# A minibinder against a histidine phosphatase family protein

The target is a histidine phosphatase family protein from the Terrabacteria group, possibly one domain of a longer chain.

Target sequence: MTKICLIRHGQTDWNKLQRIQGRIDNPINMIGSNQAKTTGLYLKKHDPKWDVIMCSPLSRTIQTAEIIAQQLNYQHPIIVNPNVIEREFGEADGVIITPEVYQRIINDDYKNLEITTTLQQRARNAIIEIGRKYPNQKVLIVTHSHFIKGLFTTLDLGVTFTSPLYNGSLSYITIENDEFHSPIFNIKTD

The site centred on an exposed strand, with a helix and proline-containing loops beside it. The starting design, a 63-residue minibinder, paired its second strand with this target strand.

Starting sequence: MPFLVQYGKSKLLIEPNFSKKDLKKLIKKLFEKGNKVRFSKDKDKPKKVTLKEAEKEIDEYYQ

The two are predicted to dock like this:
Amino acid sequence: MTKICLIRHGQTDWNKLQRIQGRIDNPINMIGSNQAKTTGLYLKKHDPKWDVIMCSPLSRTIQTAEIIAQQLNYQHPIIVNPNVIEREFGEADGVIITPEVYQRIINDDYKNLEITTTLQQRARNAIIEIGRKYPNQKVLIVTHSHFIKGLFTTLDLGVTFTSPLYNGSLSYITIENDEFHSPIFNIKTD
Amino acid sequence: MPFLVQYGKSKLLIEPNFSKKDLKKLIKKLFEKGNKVRFSKDKDKPKKVTLKEAEKEIDEYYQ
């Protein structure tokens, strides 16, 4: 049994502007830094003990993980795991989010966009592999909106890619014998 | 073999499935932010490096 908490990175300027950033490597902004600190303090108060902190290779997730690790007095290296990177958005990168743009994303209708089912399979496989590597441990994973939704849309919770997921939010899942249990989506920490 | 990257108060352990290109990009950004960077292969004791020295170590690993 592995207890996993997936954390959406802190706000970037492109989040504030509602621009799709995908794998474009934007840093968190000042609001994002405060969100990461608030999430770290929330975890310190309510769920402080974690064996592993990992993140995607993008700057915004590394920066968020560093702030959270500091709040938790985490003493180990943060693991950088490419398998938990954001969805590849291809030619949707930089586009302002409108209902029409989002409908095209849902329909897999951009050149070089990671297909929805491919994203979902990658998210499930990444979490299964982590469950196998860290048995009986608690793992924090700082990652991205579509990675988290890629997993949670497969879990029969009514979560869709249009469901809100806040920067700095916590989403929980346990994994045992390659099966997902006890999912909780989008806990606000402020 | 994973790399250990150390700067400021931060330690990162880079998973072995990281591409050469992406690892170089990550290291370059740390130097662009003005960090003093310590780096090693194989979880050995990290040593202070220049950007060129780190890129050489990365190139040698991916040979």
């Amino acid at each position: 049994m592995t207890k996993i908490c997936l954390i959406r990175h802190g706000q970037t300027d492109w989040n504030k502007l509602q621009r799709i950033q995908g794998r474009i490597d934007n840093p968190i902004n000042m609001i994002g830094s405060n969100q990461a600190k608030t999430t770290g303090l929330y975890l310190k108060k309510h769920d402080p003990k974690w064996d592993v902190i990992m993140c995607s290779p993008l700057s915004r997730t590394i920066q968020t993980a560093e702030i959270i690790a500091q709040q938790l007095n985490y003493q180990h290296p943060i693991i950088v795991n490419p398998n938990v990177i954001e969805r590849e958005f291809g030619e949707a990168d930089g586009v302002i989010i409108t209902p029409e743009v989002y409908q095209r994303i849902i329909n897999d209708d951009y050149k070089n966009l990671e297909i929805t089912t491919t994203l979902q399979q990658r998210a499930r496989n990444a979490i299964i592999e982590i469950g196998r590597k860290y048995p009986n441990q608690k793992v924090l994973i700082v990652t991205h909106s579509h990675f988290i939704k890629g997993l949670f849309t497969t879990l029969d919770l009514g979560v869709t890619f249009t469901s809100p997921l806040y920067n700095g939010s916590l989403s929980y899942i346990t994994i045992e014998n390659d099966e997902f249990h006890s999912p909780i989506f989008n806990i606000k920490t402020d | 073999m994973p790399f250990l990257v150390q700067y400021g108060k931060s330690k990162l352990l880079i998973e072995p499935n990281f591409s050469k290109k992406d690892l170089k990009k990550l290291i370059k950004k740390l130097f662009e932010k003005g960090n003093k960077v310590r780096f090693s292969k194989d979880k050995d004791k990290p040593k202070k490096v220049t950007l060129k020295e780190a890129e050489k170590e990365i190139d040698e690993y991916y040979q």

All structures and effects on binding were computed, not measured. Each mutant of the binder was compared with the reference, the best design up to that point.

## The paired strands and their flanks

The first mutant combined Tyr7 to Phe with Leu12 to Pro and was predicted to be very harmful. No reliable complex emerged. Binder Tyr7 had hydrogen-bonded to the target's Glu66, while Leu12 had rested against the target's Ile62, Ile78 and Val80. Phenylalanine lacks the hydroxyl for that bond, and proline distorts strands, so either could have contributed.

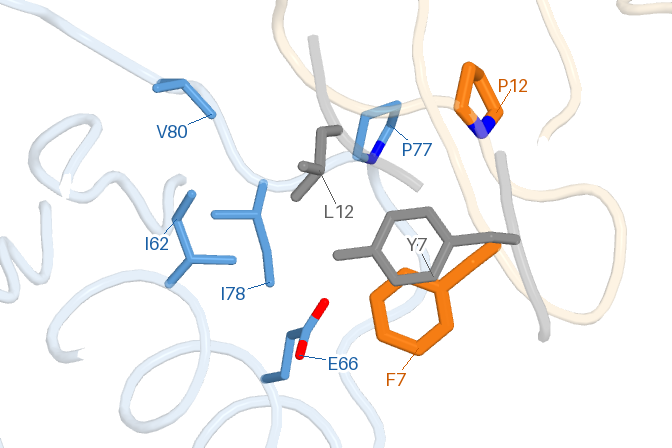
Leu12 to Pro and Tyr7 to Phe, laid onto the reference pose near target Ile62, Glu66, Ile78 and Val80, with old side chains gray, new ones orange and target residues blue. Each close-up shows one of several predicted models, with close polar atoms joined by dashes; a bond that most other predictions lack is treated as absent in the text.

With Ser10 to Lys and Asn17 to Asp, predicted binding was weaker. Lys10 replaced the serine's hydrogen bond to target Glu66 with a salt bridge, and Asp17 kept the asparagine's contacts with target Pro82 and Asn83. The contacts offered no clear reason for the loss.

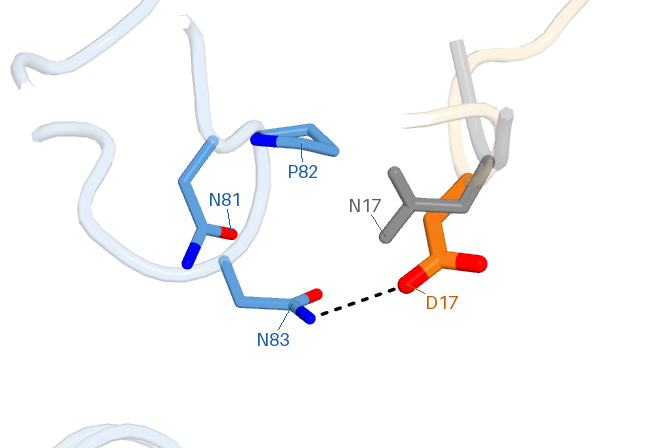
Asn17 to Asp beside target Asn81, Pro82 and Asn83.

Glu15 to Arg together with Phe18 to Leu was expected to reduce affinity sharply. The binder's position became uncertain. Its Glu15 had formed a salt bridge with target Lys133, which a positive arginine might instead repel, and Phe18 had covered target Pro57, Val80 and Pro82.

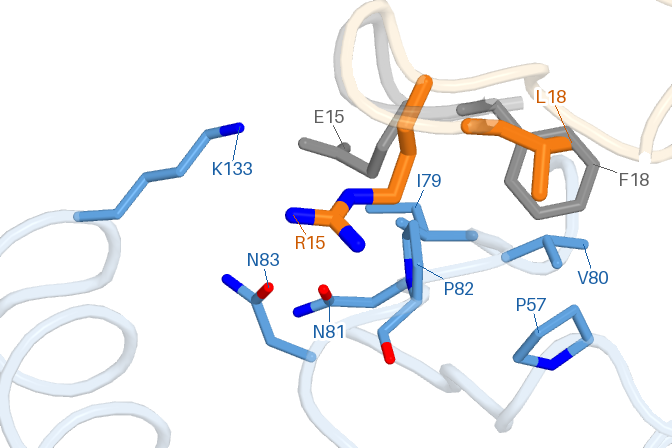
Glu15 to Arg and Phe18 to Leu, laid onto the reference pose near target Pro57, Val80, Pro82 and Lys133.

Phe18 to Leu alone was predicted to improve binding greatly, and this mutant became the reference. Leucine retained both target prolines but lost Val80, while binder Leu26 gained contact with target Ile62. The smaller side chain may have let this particular design settle differently. The comparison also implicated Arg15 in the preceding loss.

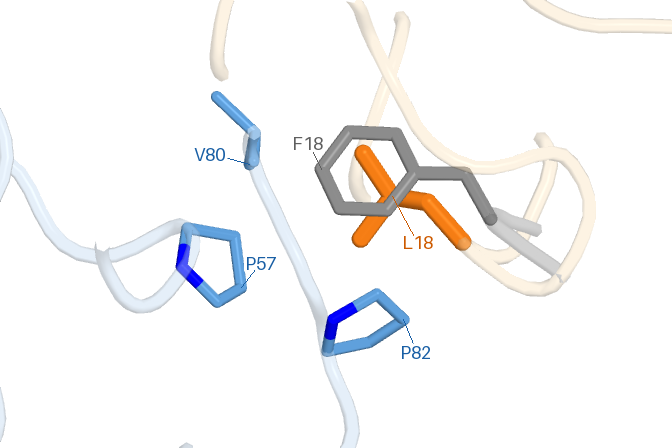
Phe18 to Leu among target Pro57, Val80 and Pro82.

The mutant carrying Ser10 to Lys and Leu13 to Ile was expected to be a weaker binder. Lys10 again formed a salt bridge with target Glu66. Ile13 preserved the backbone hydrogen bonds to target Ile78 and Val80, but touched Pro77 instead of Ile79. Binder Leu4 also lost target Pro77 and Leu12 lost Ile62, suggesting poorer packing that could not be assigned to either mutation.

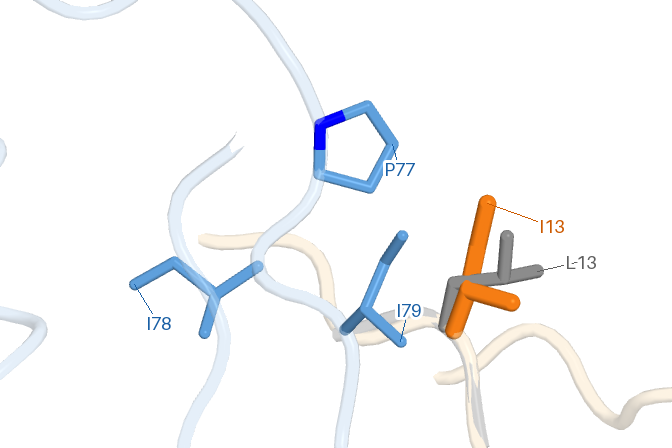
Leu13 to Ile beside target Pro77, Ile78 and Ile79.

## An outlying loop and the central strand

Asp44 to Glu was predicted to be harmless, with essentially no change in binding, and was not retained. Neither residue made lasting contact with the target from this binder loop, and the charge stayed the same.

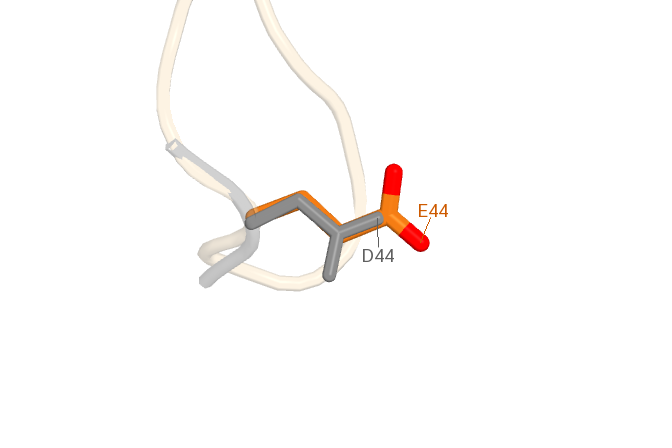
Asp44 to Glu, with no target residue near enough to be drawn.

Predicted binding was much weaker for Leu12 to Glu with Leu13 to Ala. The complex could not be modelled with confidence. The pair put a charge against the target's hydrophobic Ile62, Ile78 and Val80 and shortened the side chain that had covered Ile79. Either could plausibly have undermined the strand pairing.

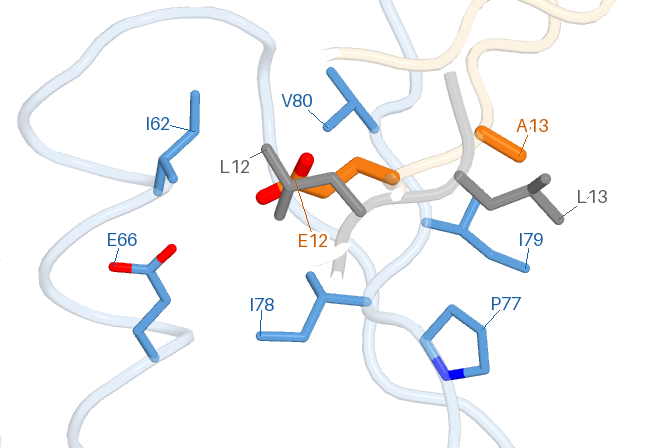
Leu12 to Glu and Leu13 to Ala near target Ile62, Ile78, Ile79 and Val80.

Glu15 to Ile was expected to reduce affinity greatly. Isoleucine still touched target Ile79 and Asn81, but the Lys133 salt bridge and the backbone hydrogen bond to Val80 disappeared. Binder Tyr7, Ser10 and Asn17 also lost hydrogen bonds. New contacts from Tyr7 and Lys9 to the target helix apparently did not compensate for loosening this end of the strand.

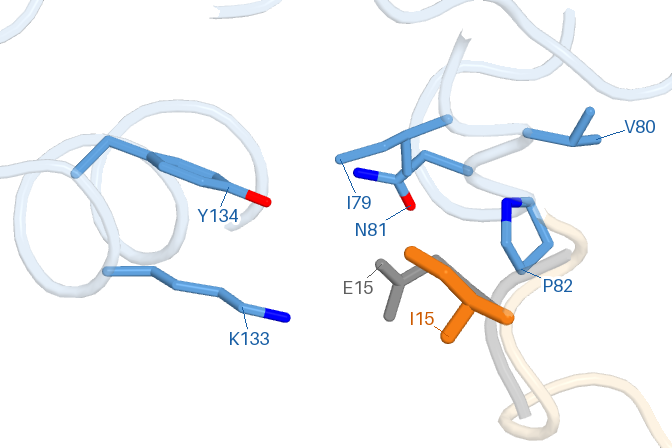
Glu15 to Ile near target Ile79, Val80, Asn81 and Lys133.

Combining Ser10 to His with Glu15 to Val was predicted to impair binding severely. No dependable binding arrangement was found. Valine, like isoleucine, could not pair with the charge of target Lys133, although the larger histidine beside target Glu66 might also have mattered.

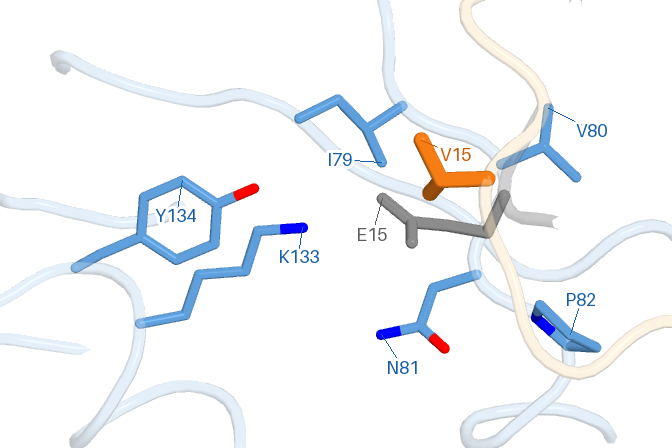
Glu15 to Val near target Ile79, Val80, Asn81 and Lys133.

Leu13 to Arg with Leu18 to Met left predicted binding about the same, and the reference stood. Arg13 lost the side-chain contact with target Ile79 but maintained the backbone bonds to Ile78 and Val80. Met18, another flexible hydrophobic residue, covered target Pro57 and Pro82 as leucine had. Position 13 thus appeared to contribute mainly through its backbone.

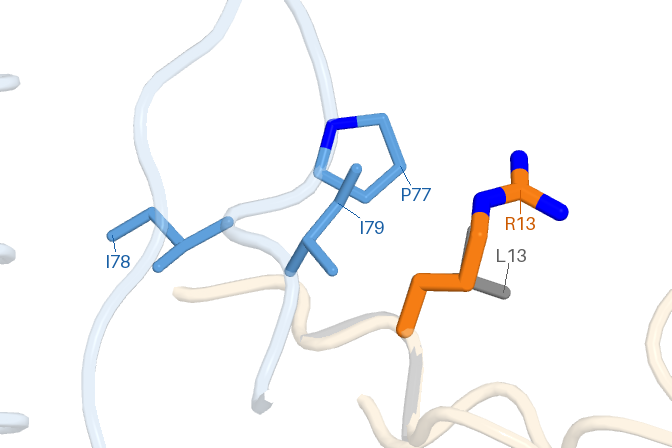
Leu13 to Arg beside target Pro77, Ile78 and Ile79.

Leu12 to Phe was predicted to be very harmful. The ring reached the same target residues, Ile62, Ile78 and Val80, but elsewhere binder Tyr7 lost its bond to Glu66, Leu18 left Pro57 and Leu26 left Ile62. Its bulk probably displaced the surrounding interface, suggesting that this patch selected for shape as well as hydrophobicity.

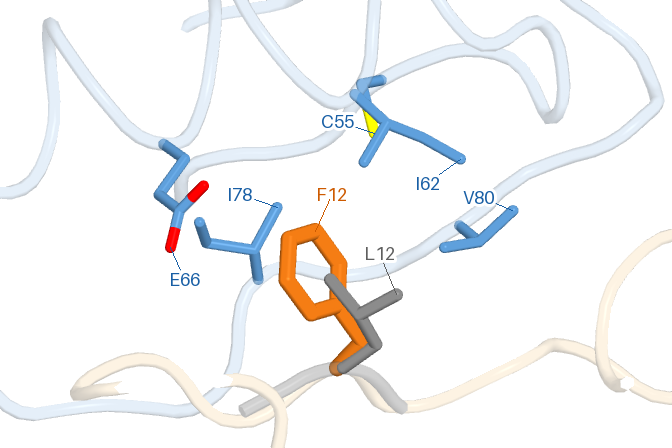
Leu12 to Phe among target Ile62, Ile78 and Val80.

## The first strand and the interface edges

Pro2 to Phe with Asp44 to Glu was expected to enhance affinity, and both mutations entered the reference. Neither position steadily touched the target, before or after. Binder Tyr7 and Ser10 gave up their hydrogen bonds to target Glu66, Tyr7 settled against Ile62 and Gln63, and the Lys9 backbone bonded to Glu66. Because Glu44 alone had been neutral, Phe2 was the likelier cause, alone or in combination. It may have acted indirectly, since phenylalanine suits a strand better than proline does.

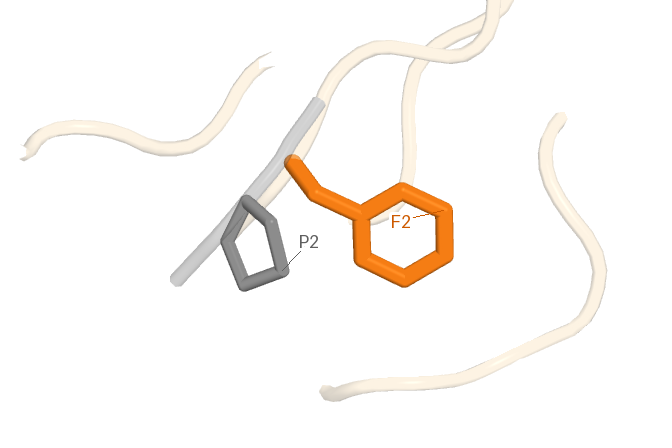
Pro2 to Phe, with no target residue near enough to be drawn.

The mutant with Tyr7 to His and Glu15 to His was expected to be a much weaker binder. His7 hydrogen-bonded to target Glu66 but lost Gln63. Glu15 had only grazed target Lys133 in this reference, and His15 made no persistent contact. Binder Lys9 also lost its bond to Glu66, and Lys29 its contacts with target Asp25 and Ser59. The disturbance was widespread, and the two mutations' shares were unresolved.

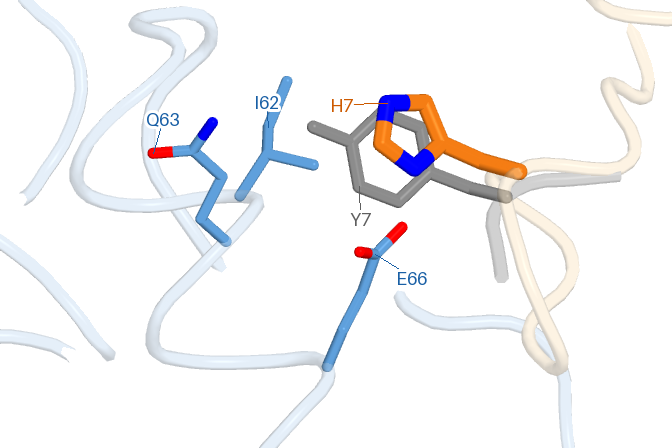
Tyr7 to His beside target Ile62, Gln63 and Glu66.

Leu18 to Phe was predicted to be helpful, giving a new reference that still carried Phe2 and Glu44. Leucine had by then been touching only target Pro82, whereas the restored ring spanned Pro57, Val80 and Pro82. Binder Leu12 also regained target Val80, and Leu26 met Pro57. Since the opposite mutation had been favored earlier, the preferred size at position 18 seemed to depend on how the rest of the binder sat.

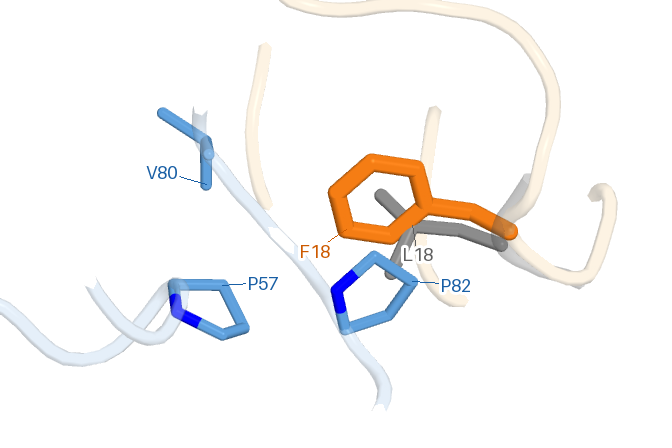
Leu18 to Phe among target Pro57, Val80 and Pro82.

For Ser10 to Lys alone, predicted binding was far weaker. The serine had been hydrogen-bonded to target Gln70, and lysine formed a salt bridge with Glu66 instead. Binder Tyr7 regained a hydrogen bond to Glu66 but lost its packing along the target helix, while Glu15 returned to target Ile79 and Val80. Every mutant containing Lys10 had fared worse despite the salt bridge, suggesting that a long side chain here disturbed the neighbouring packing.

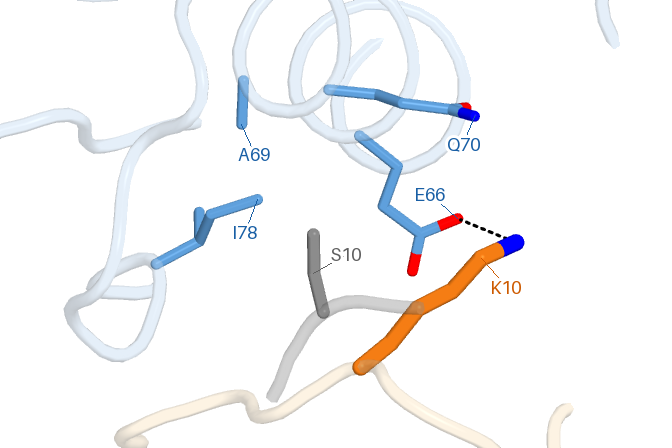
Ser10 to Lys near target Glu66, Ala69, Gln70 and Ile78.

## The binder's helix and hairpin turn

Leu26 to Ile had no appreciable effect on predicted binding and was not kept. Both side chains reached from the binder's helix to target Pro57, although binder Phe18 lost Val80 in the mutant. Either aliphatic shape appeared adequate.

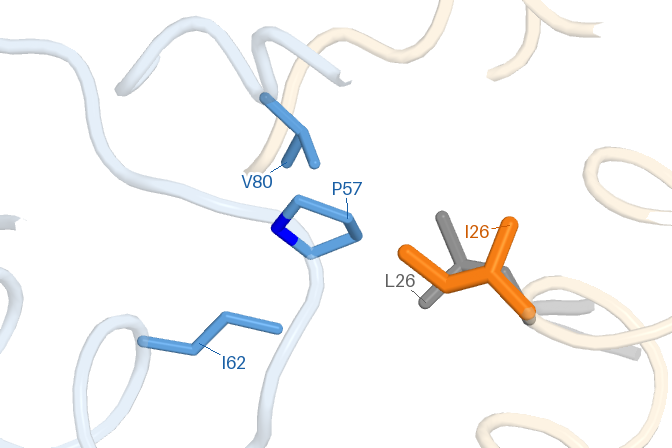
Leu26 to Ile near target Pro57, Ile62 and Val80.

Lys29 to Thr was predicted to be harmless but brought no gain, so lysine stayed. Lysine had formed a salt bridge with target Asp25 and hydrogen bonds to Ser59 and the Pro57 backbone, whereas threonine merely brushed Asp25. These polar interactions may have been worth little because water competes for the same groups.

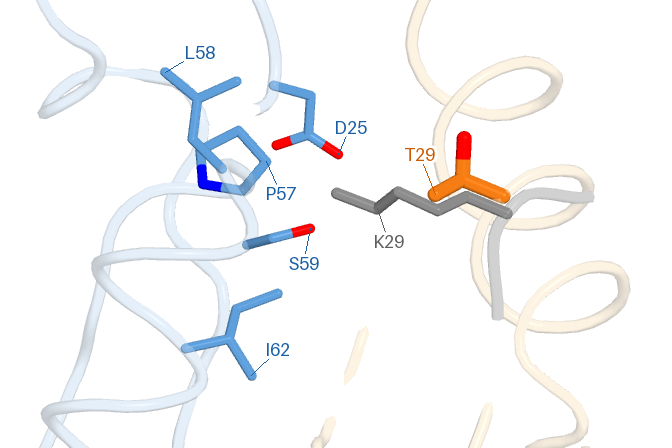
Lys29 to Thr near target Asp25, Pro57 and Ser59.

Gly8 to Arg was expected to leave affinity essentially unchanged and was not adopted. Glycine had scarcely reached target Glu66 from the binder's turn. Arginine lay against it without forming a salt bridge, and the binder's Lys9 backbone gained a bond to target Gln70. The added contacts brought no evident benefit.

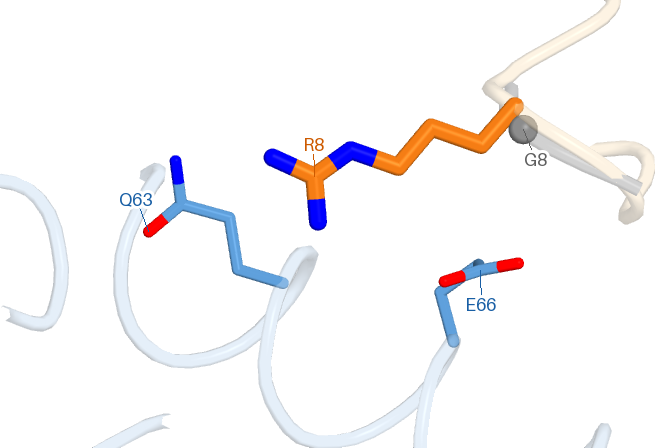
Gly8 to Arg beside target Gln63 and Glu66.

## What the target wants from a binder

The best design was the reference obtained on restoring Phe18. It differed from the start only by Pro2 to Phe and Asp44 to Glu. Its interface was modelled with confidence, and its predicted binding was much stronger.

Final sequence: MFFLVQYGKSKLLIEPNFSKKDLKKLIKKLFEKGNKVRFSKDKEKPKKVTLKEAEKEIDEYYQ

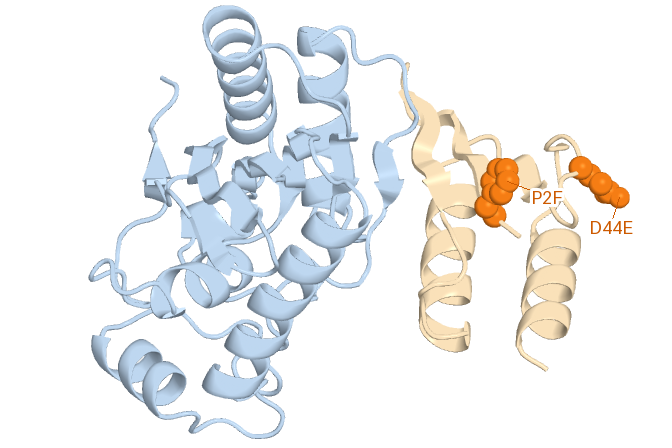
The final complex, with the target pale blue, the binder pale orange and side chains that differ from the start shown as orange spheres.

The predictions favored an intact binder strand, with the backbones of residues 11 and 13 bonded to the target's Ile78 and Val80. Position 12 was best served by leucine against target Ile62, Ile78 and Val80, while position 18 suited a hydrophobic side chain over Pro57 and Pro82, phenylalanine in the final setting. Along the target helix, the preferred design had tyrosine at binder position 7 and a small serine at 10. Phenylalanine at 2 seemed to help from outside the interface.

The predictions argued against extra bulk at position 12, and less directly against proline or a negative charge there. They also disfavored lysine at 10 and every tested replacement of Glu15, although that glutamate made little contact in the final complex. Binder positions 8, 13, 26 and 29 tolerated some variation. Overall, the predictions favored preserving strand pairing and hydrophobic fit over adding salt bridges.